# Mutating a minibinder against a Fusarium oxysporum thioredoxin-like protein

A tryptophan lodged in a Cys-Pro-Trp-Cys motif is the landmark of this site on the DSBA-like thioredoxin domain-containing protein from Fusarium oxysporum. The starting design, a 93-residue minibinder, met the target's helices with its own first helix and paired its fifth strand with the target's N-terminal strand.

Target sequence: MANCNIQLTIDIGCPWCYLGWNRLRRAVALYRDQASDATADTVTIVYRYISINPTLPKVPVSQREHLLKKMLPETIDTVHSAMKSMGQKEGIKYNFNSKIGNTRDIHRLMYLARSKSPEVEERLLSIVFKSHFEEEGDITCHDTLHGS

Starting binder: DLFDFFLEILTFQPMMLPARRGRRRRRDSSGNTEVVVFRLDDDIRVTVTITRSPNRLRIEIVFRSRGADDDDDDDFPLAYFSVIIERTDRPPP

In silico complex, binder last:
């Protein structure tokens, strides 16, 4: 019997983190299914939230306009196309038209959700990721954070 | 092997096939860490760092972009993903 403890370090504003999180969950599901067992192997995921760009403003801004300050249009398109292609295998329909902003408040909300239970934390993470990356939701928006 | 299973799924294996151009591998002096660097685009560098011991696997993936018209070597992070997998209560052989 083995316990498998997984620590995942992610930024909710990072699309690669949404992809990686989905792949991790699929890997865990496959592992449990192939174990064929009631051996009670335990897989536990603990999240750590970081901000890749902590200087993003609290007021949301256009993602494309922000990226254009740093990247050529062709490079942005290449990255987004690659993300869409890889996301398709995980059932993710990436939409990069959402606004971006500082992730401090949403990460604080994640820690609040954790204090209630790991299941609440995971459910909130799923809702926020899907909203931001597939439904043009604003991760800084009062309604998104409040209604979760 | 459990770690090989997670490594294959989590490192985006289709993008890391041996035929990729620009791929480099390094092993640090400890022997436990392997770094694979390749390019997604002329301006996008992907660094995959894998650290492995008998009970622990760490995978770190960093995407960095060259800044337009910035100084040489002034990369900035676009994306970061890191996972640590630890096994406990390992039965004896």
């Amino acid at each position: 019997m083995a316990n498998c403890n997984i620590q995942l370090t992610i930024d909710i504003g990072c699309p690669w983190c949404y992809l990686g999180w989905n792949r991790l969950r699929r890997a865990v599901a496959l592992y449990r299914d192939q174990a064929s067992d009631a051996t009670a192997d335990t897989v536990t995921i603990v999240y750590r939230y970081i901000s890749i760009n902590p200087t993003l403003p609290k007021v949301p801004v256009s993602q494309r306009e922000h990226l254009l300050k740093k990247m050529l249009p062709e490079t942005i398109d290449t990255v987004h196309s690659a993300m869409k292609s890889m996301g398709q295998k995980e059932g993710i329909k990436y939409n990069f038209n959402s606004k971006i902003g500082n992730t401090r408040d949403i990460h604080r909300l994640m820690y609040l959700a954790r204090s209630k239970s790991p299941e609440v934390e995971e459910r909130l993470l799923s809702i926020v990721f899907k909203s931001h990356f597939e439904e043009e939701g604003d991760i800084t928006c009062h309604d998104t954070l409040h209604g979760s | 092997d459990l770690f090989d299973f997670f490594l294959e799924i989590l490192t985006f294996q289709p993008m890391m096939l041996p035929a990729r151009r620009g791929r480099r591998r390094r092993r640090d002096s400890s022997g436990n860490t392997e770094v694979v660097v390749f390019r997604l685009d002329d301006d996008i560098r992907v660094t995959v760092t894998i650290t492995r011991s008998p009970n622990r696997l760490r995978i770190e993936i960093v995407f960095r972009s060259r800044g337009a018209d910035d100084d040489d070597d002034d990369d900035f992070p676009l994306a970061y993903f890191s996972v640590i997998i630890e096994r406990t209560d390992r039965p004896p052989p």

All structures and binding effects here were computed rather than measured, and may be mistaken. Each mutant was compared with the baseline, the best design up to that point. Mutations always refer to the binder.

## 1. Leu10Phe + Glu86Asp

Leu10, in the first helix, rested against the target's Arg23 and Leu24, while Glu86 made a backbone hydrogen bond with target Asn5. Versus the baseline, this mutant was predicted to be an equally good binder, and it was set aside. Phe10 kept only Leu24. Asp86 preserved the strand pairing, which needs no particular side chain.

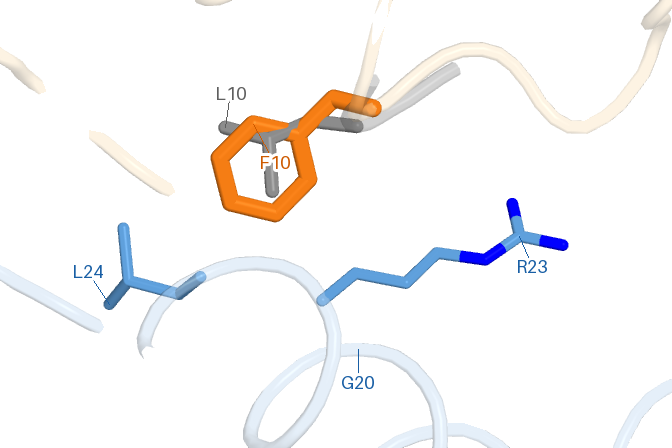
Leu10Phe beside target Gly20, Arg23 and Leu24, with the old side chain gray, the new one orange and target residues blue. Dashes in these pictures mark polar contacts in a single prediction; a bond that most other predictions lack is treated as absent in the text.

## 2. Phe12Asn + Tyr80Ile

Helical Phe12 touched the target's Trp16, Leu19 and Arg23; Tyr80, in the fifth strand, covered its Thr9, Ile50 and Ile52. The prediction was no change in binding, so the baseline stood. Asn12 had no stable partner and Ile80 reached only Ile52, suggesting that neither ring was essential.

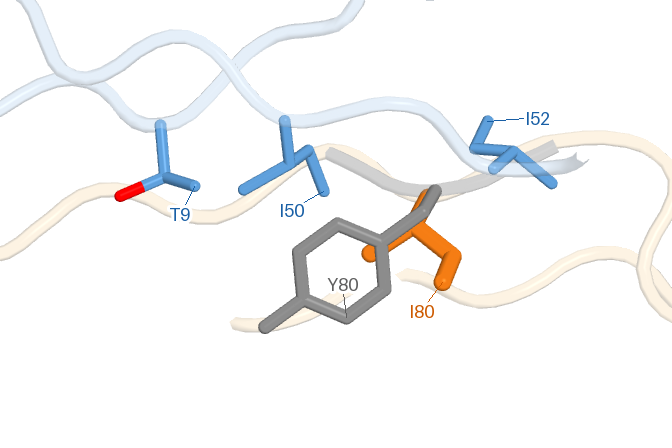
Tyr80Ile with target Thr9, Ile50 and Ile52.

## 3. Phe63Tyr + Ala79Lys

Phe63 and Ala79, in the fourth and fifth strands, both lay against target Trp16. The pair scored as a probable impairment and was dropped. Both new residues still met Trp16, and Lys79 also reached target Cys14. A hydroxyl or a long charged chain may have been awkward in this nonpolar spot.

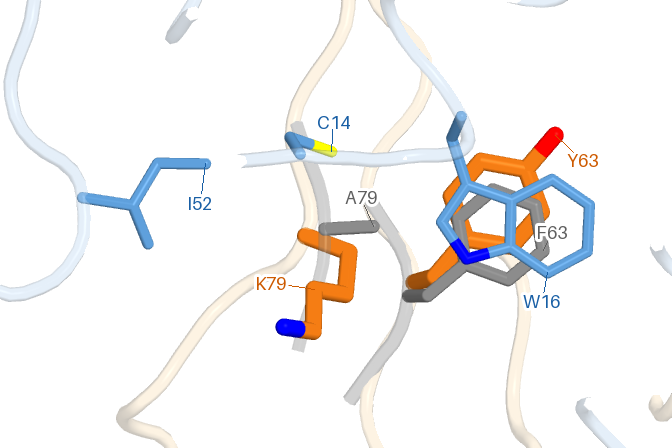
Ala79Lys and Phe63Tyr near target Cys14, Trp16 and Ile52.

## 4. Pro14Thr + Leu17Tyr + Gly67Asp + Tyr80Arg

Helical Pro14 and loop residue Leu17 had no steady target partners, Gly67 grazed target Lys70, and Tyr80 covered the Ile52 patch. In predicted binding, this mutant was superior to the baseline and replaced it.

Thr14 hydrogen-bonded to target Arg23, as did the binder's unchanged Gln13, and Tyr17 settled against target Ala82. Asp67 made no lasting contact, while Arg80 kept only Ile52. Removing proline may have freed the helix end to engage Arg23, though no mutation was tested alone.

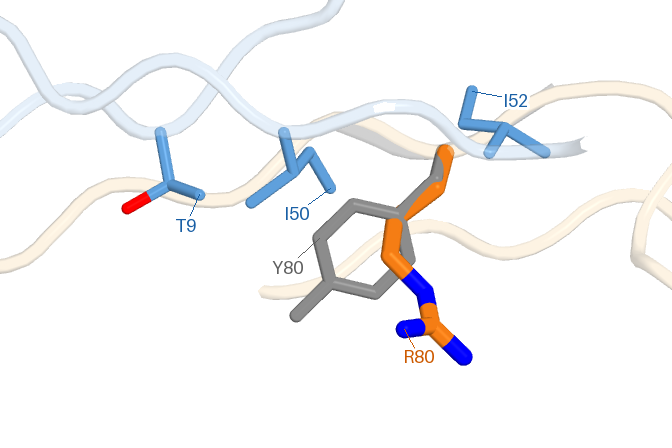
Tyr80Arg with target Thr9, Ile50 and Ile52.

## 5. Leu2Gln + Ile44Leu

Leu2, at the start of the helix, leaned on target Tyr31, and Ile44, in the third strand, on target Met71, Thr75 and Val79. The computed result was no net effect, and neither mutation was kept. Gln2 still reached Tyr31, whereas Leu44 only brushed Val79, so a snug fit at position 44 seemed dispensable.

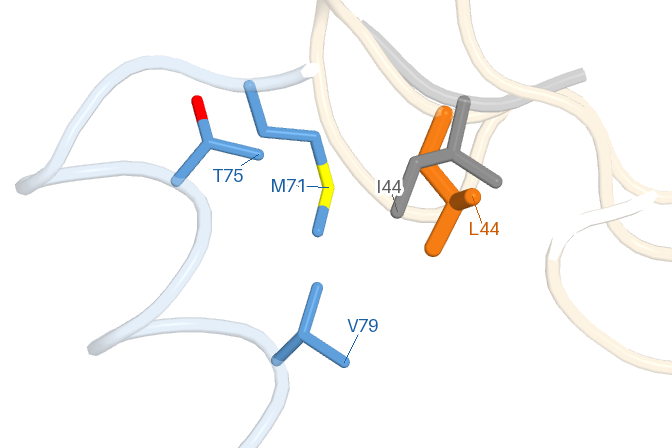
Ile44Leu near target Met71, Thr75 and Val79.

## 6. Phe6Leu + Asp75Glu + Phe76Ile + Glu86Trp

Phe6 nestled among the target's Ile6, Leu24, Ala27 and Val28, and Phe76, in the fifth strand, lay along its Ile52–Thr55 stretch. Asp75 had no steady contact; Glu86 paired with target Asn5. Predicted binding worsened, and the mutant was discarded.

Leu6 made only glancing contacts, and Ile76 retained just Ile52 and Asn53. Glu75 stayed unengaged, while Trp86 added packing against target Asn5 and Gln7. The loss of the two phenylalanine rings plausibly outweighed that addition.

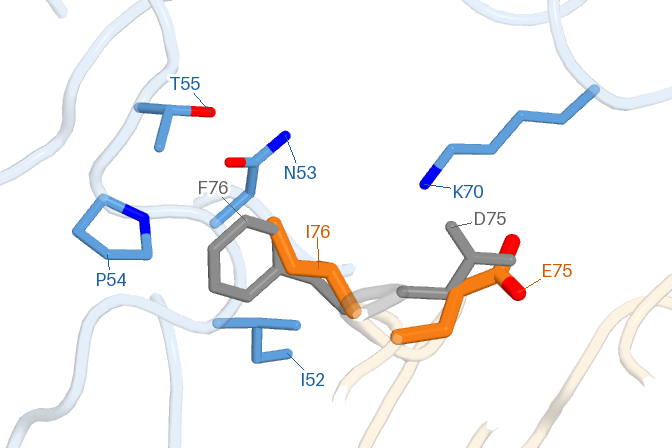
Phe76Ile and Asp75Glu near target Ile52, Asn53, Pro54, Thr55 and Lys70.

## 7. Phe5Gln + Asp41Glu

Helical Phe5 lay across the target's Ala27, Leu30 and Tyr31, and Asp41, in the second strand, hydrogen-bonded to its Thr75. This variant probably bound as well as the baseline, which stayed in place. Gln5 hydrogen-bonded to target Gln34, and Glu41 touched target Thr75 and Thr78. Trading packing for a hydrogen bond at one position, and the reverse at the other, apparently cost little.

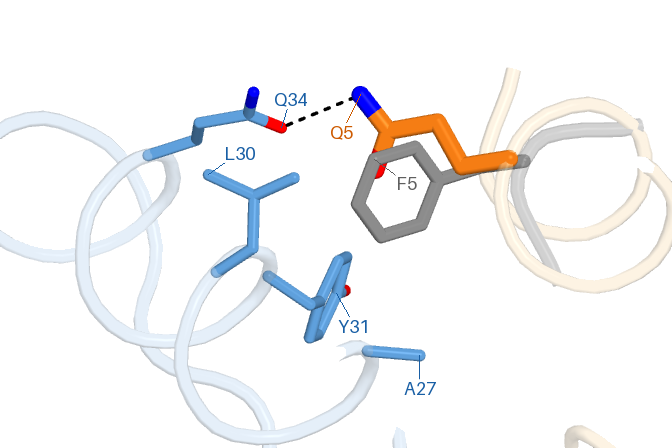
Phe5Gln with target Ala27, Leu30, Tyr31 and Gln34.

## 8. Phe63Ser + Glu86Asp

Phe63 abutted target Trp16, and Glu86 paired through its backbone with target Asn5. The prediction was a better binder, and both mutations were carried forward.

Ser63 scarcely reached Trp16 and Asp86 kept the pairing. Elsewhere, the binder's Leu10 gained a backbone hydrogen bond to target Arg23, and its Gln13 bonded to the backbone of target Met86. Removing a ring may have let the binder settle around Trp16. Glu86Asp had appeared in the neutral first mutant, which hints at Ser63 as the cause without isolating it.

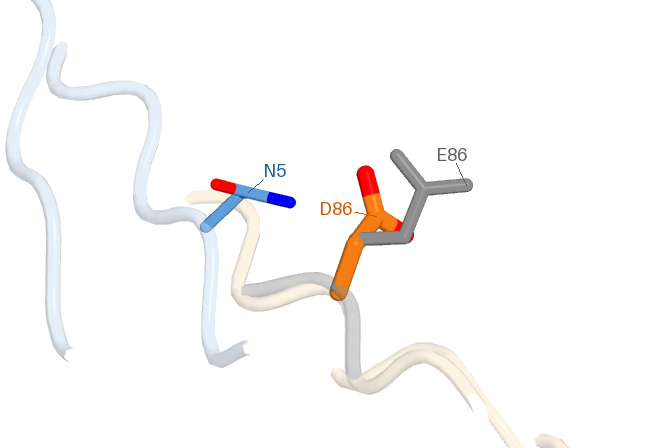
Glu86Asp beside target Asn5.

## 9. Phe6Trp + Ile44Gly + Ala68Gln + Arg80Tyr

Phe6 occupied its hydrophobic pocket, Ile44 touched target Thr75 and Val79, and Arg80 touched target Ile52. Ala68, in a loop, had no stable partner. The combination was a probable impairment, and a large one, so it was rejected.

Trp6 kept the pocket contacts and added target Tyr31, and Tyr80 regained target Thr9 and Ile50. Neither Gly44 nor Gln68 engaged, and the hydrogen bonds just gained by Leu10 and Gln13 disappeared. The larger ring may have displaced the helix, or glycine may have loosened the third strand.

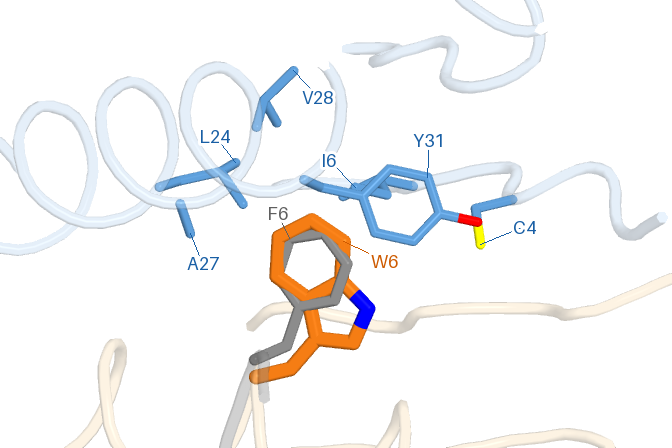
Phe6Trp among target Cys4, Ile6, Leu24, Ala27, Val28 and Tyr31.

## 10. Leu10Arg + Gln13Arg

Leu10 sat against target Arg23 and Leu24; Gln13 bridged target Arg23 and the Met86 backbone while touching target Lys89. The mutant was predicted to be far inferior to the baseline and was abandoned. Neither arginine found a steady partner, and the binder's Thr14 lost target Trp16 and Arg23. Repulsion from Arg23 and Lys89 was a likely cause.

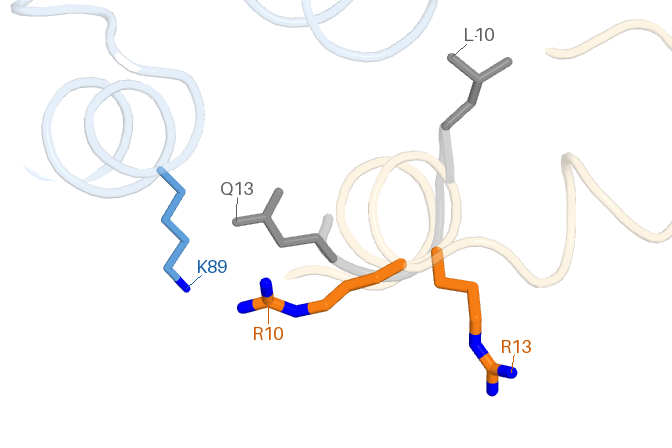
Gln13Arg and Leu10Arg with target Lys89, the old binder laid onto the new pose.

## 11. Phe5Ile + Ile84Leu

Phe5 covered target Ala27, Leu30 and Tyr31, while Ile84 paired with the backbone of target Gln7. No net effect on binding was predicted, and the baseline remained. Ile5 merely skimmed that surface and Leu84 kept the pairing. As with glutamine earlier, position 5 seemed to manage without its ring.

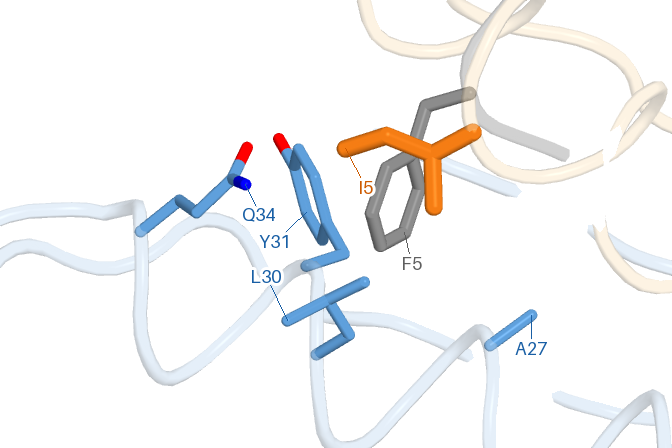
Phe5Ile with target Ala27, Leu30, Tyr31 and Gln34.

## 12. Asp41Gln + Phe76Thr

Asp41 hydrogen-bonded to target Thr75, and Phe76 lay along target Asn53, Pro54 and Thr55. Modelled binding worsened, so neither mutation was retained. Gln41 bonded to target Thr78 instead, Thr76 touched only target Ile52 and Asn53, and the binder's Gln13 lost its hydrogen bonds. Shrinking Phe76 was again a suspect, though again not the only one.

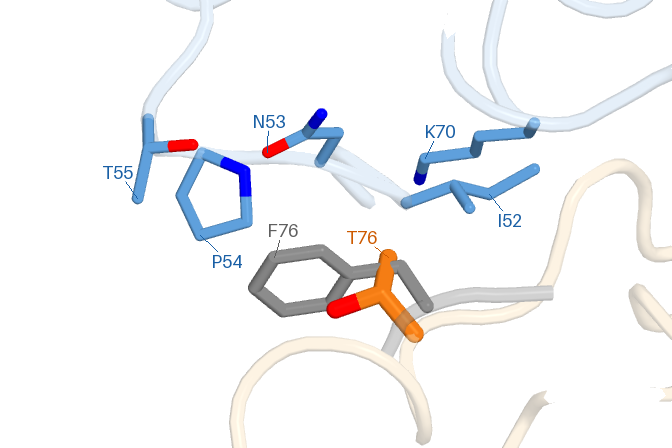
Phe76Thr near target Ile52, Asn53, Pro54, Thr55 and Lys70.

## 13. Phe6Arg + Leu10Ser + Phe76Gly + Phe81Val

Phe6 and Leu10 flanked target Leu24, and Phe76 lay along the target's Asn53 loop. Phe81 reached from the fifth strand to target Leu8, Ile10, Cys17 and Gly20. Versus the baseline, this was probably a far weaker binder, and it was discarded. No reliable bound arrangement emerged, so new contacts could not be read. Presumably too much hydrophobic surface had gone at once.

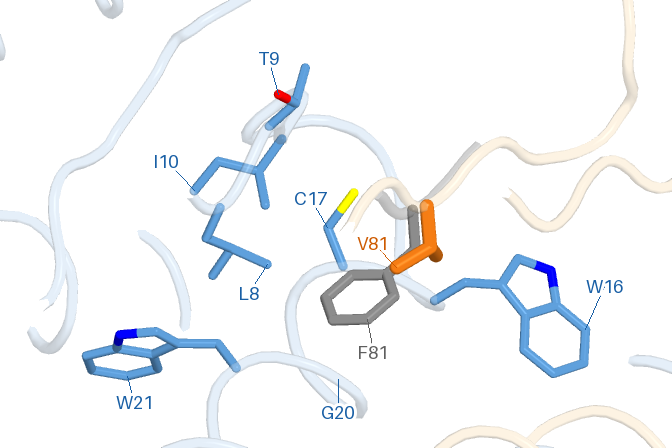
Phe81Val with target Leu8, Ile10, Trp16, Cys17, Gly20 and Trp21.

## 14. Arg23Tyr + Ala68Val

The binder's own Arg23 and Ala68 both sat in loops without steady target contacts. The prediction was a better binder, which became the baseline.

Tyr23 remained unengaged, but Val68 formed a backbone hydrogen bond with target Lys70 and nestled against Lys70, Met71 and Leu72. The binder's Asp67 also reached Lys70, and its Phe76 moved over to Lys70 and Met71. Valine's branched, nonpolar side chain may have helped dock this loop, although Tyr23 could have contributed indirectly.

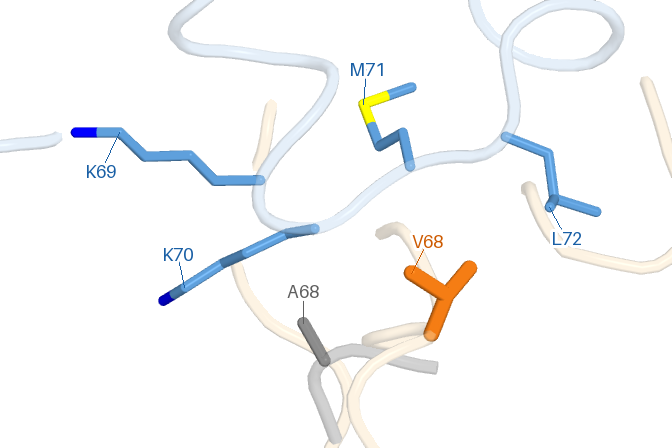
Ala68Val with target Lys69, Lys70, Met71 and Leu72, the old binder laid onto the new pose.

## 15. Thr14Trp + Ile85Asn + Thr88Phe + Arg90His

Thr14 touched target Trp16 and hydrogen-bonded to target Arg23. Ile85 lay against target Ile6, while Thr88 and Arg90 paired with the backbones of target Asn3 and Met1. The result was a probable impairment, and the mutant was dropped.

Trp14 touched target Trp16 and Met86 but lost the Arg23 bond, as did Gln13. Asn85 put a polar group against Ile6, Phe88 kept its pairing and added packing, and His90 lost the Met1 bond. The forfeited hydrogen bonds may have outweighed the extra aromatic contact.

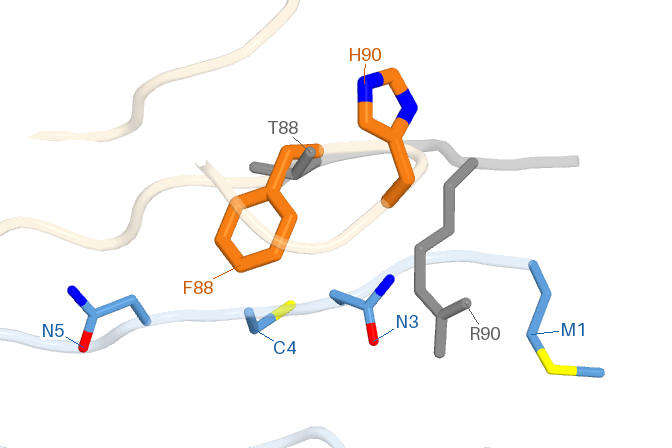
Thr88Phe and Arg90His along target Met1, Asn3, Cys4 and Asn5.

## 16. Gln13Glu + Val68Lys + Arg80Glu + Arg90Pro

Gln13 bridged target Arg23 and Met86, Val68 held the target's Lys70–Leu72 segment, Arg80 touched target Ile52, and Arg90 paired with target Met1. In predicted binding, the mutant was on par with the baseline and was not adopted.

Glu13 exchanged its hydrogen bonds for a salt bridge with target Lys89. Lys68 kept valine's contacts and added a bond to the backbone of target Leu68. Glu80 touched target Ile50 and Ile52, while Pro90, lacking an amide hydrogen, lost the pairing. Gains and losses may have cancelled.

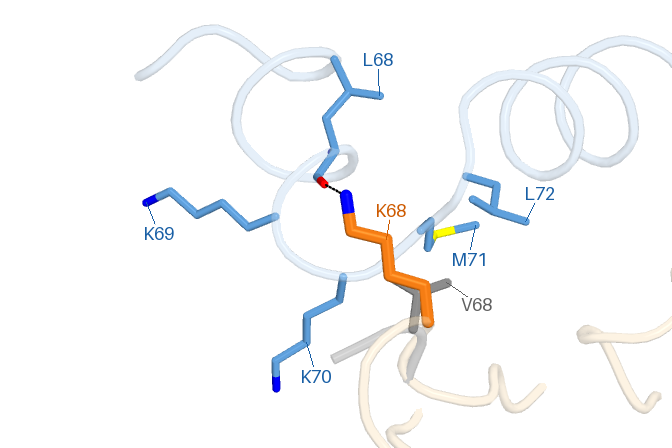
Val68Lys with target Leu68, Lys69, Lys70, Met71 and Leu72.

## What the target wants

The best design was mutant 14, predicted to bind far better than the start, with a confidently modelled interface. It carried Pro14Thr + Leu17Tyr + Arg23Tyr + Phe63Ser + Gly67Asp + Ala68Val + Tyr80Arg + Glu86Asp.

Final binder: DLFDFFLEILTFQTMMYPARRGYRRRRDSSGNTEVVVFRLDDDIRVTVTITRSPNRLRIEIVSRSRDVDDDDDDDFPLARFSVIIDRTDRPPP

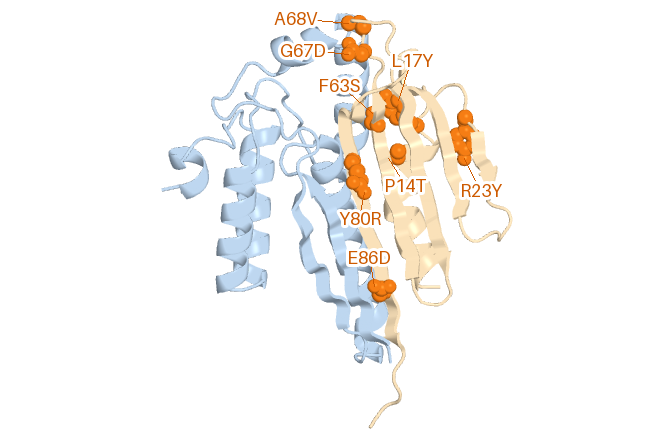
The whole final complex, with the target pale blue, the binder pale orange and side chains that differ from the start as orange spheres.

The predictions favored a hydrophobic center: the binder's Phe6 and Leu10 around target Leu24, Phe81 beside target Cys17, and Phe76 against target Lys70 and Met71. Every mutant replacing one of these phenylalanines fared worse, though always alongside other mutations. Backbone pairing from binder positions 82, 84, 86 and 88 secured the target's strand and survived several side-chain swaps.

Around that center, the models favored small residues at binder positions 63 and 79 near target Trp16, and hydrogen-bonding partners for target Arg23 at 13 and 14. Valine or lysine at 68 could hold the target's Lys70 segment, while positions 2, 5 and 80 were permissive. The predictions argued against crowding Trp16, stripping or overfilling the hydrophobic center, and placing positive charge opposite the target's Arg23 and Lys89.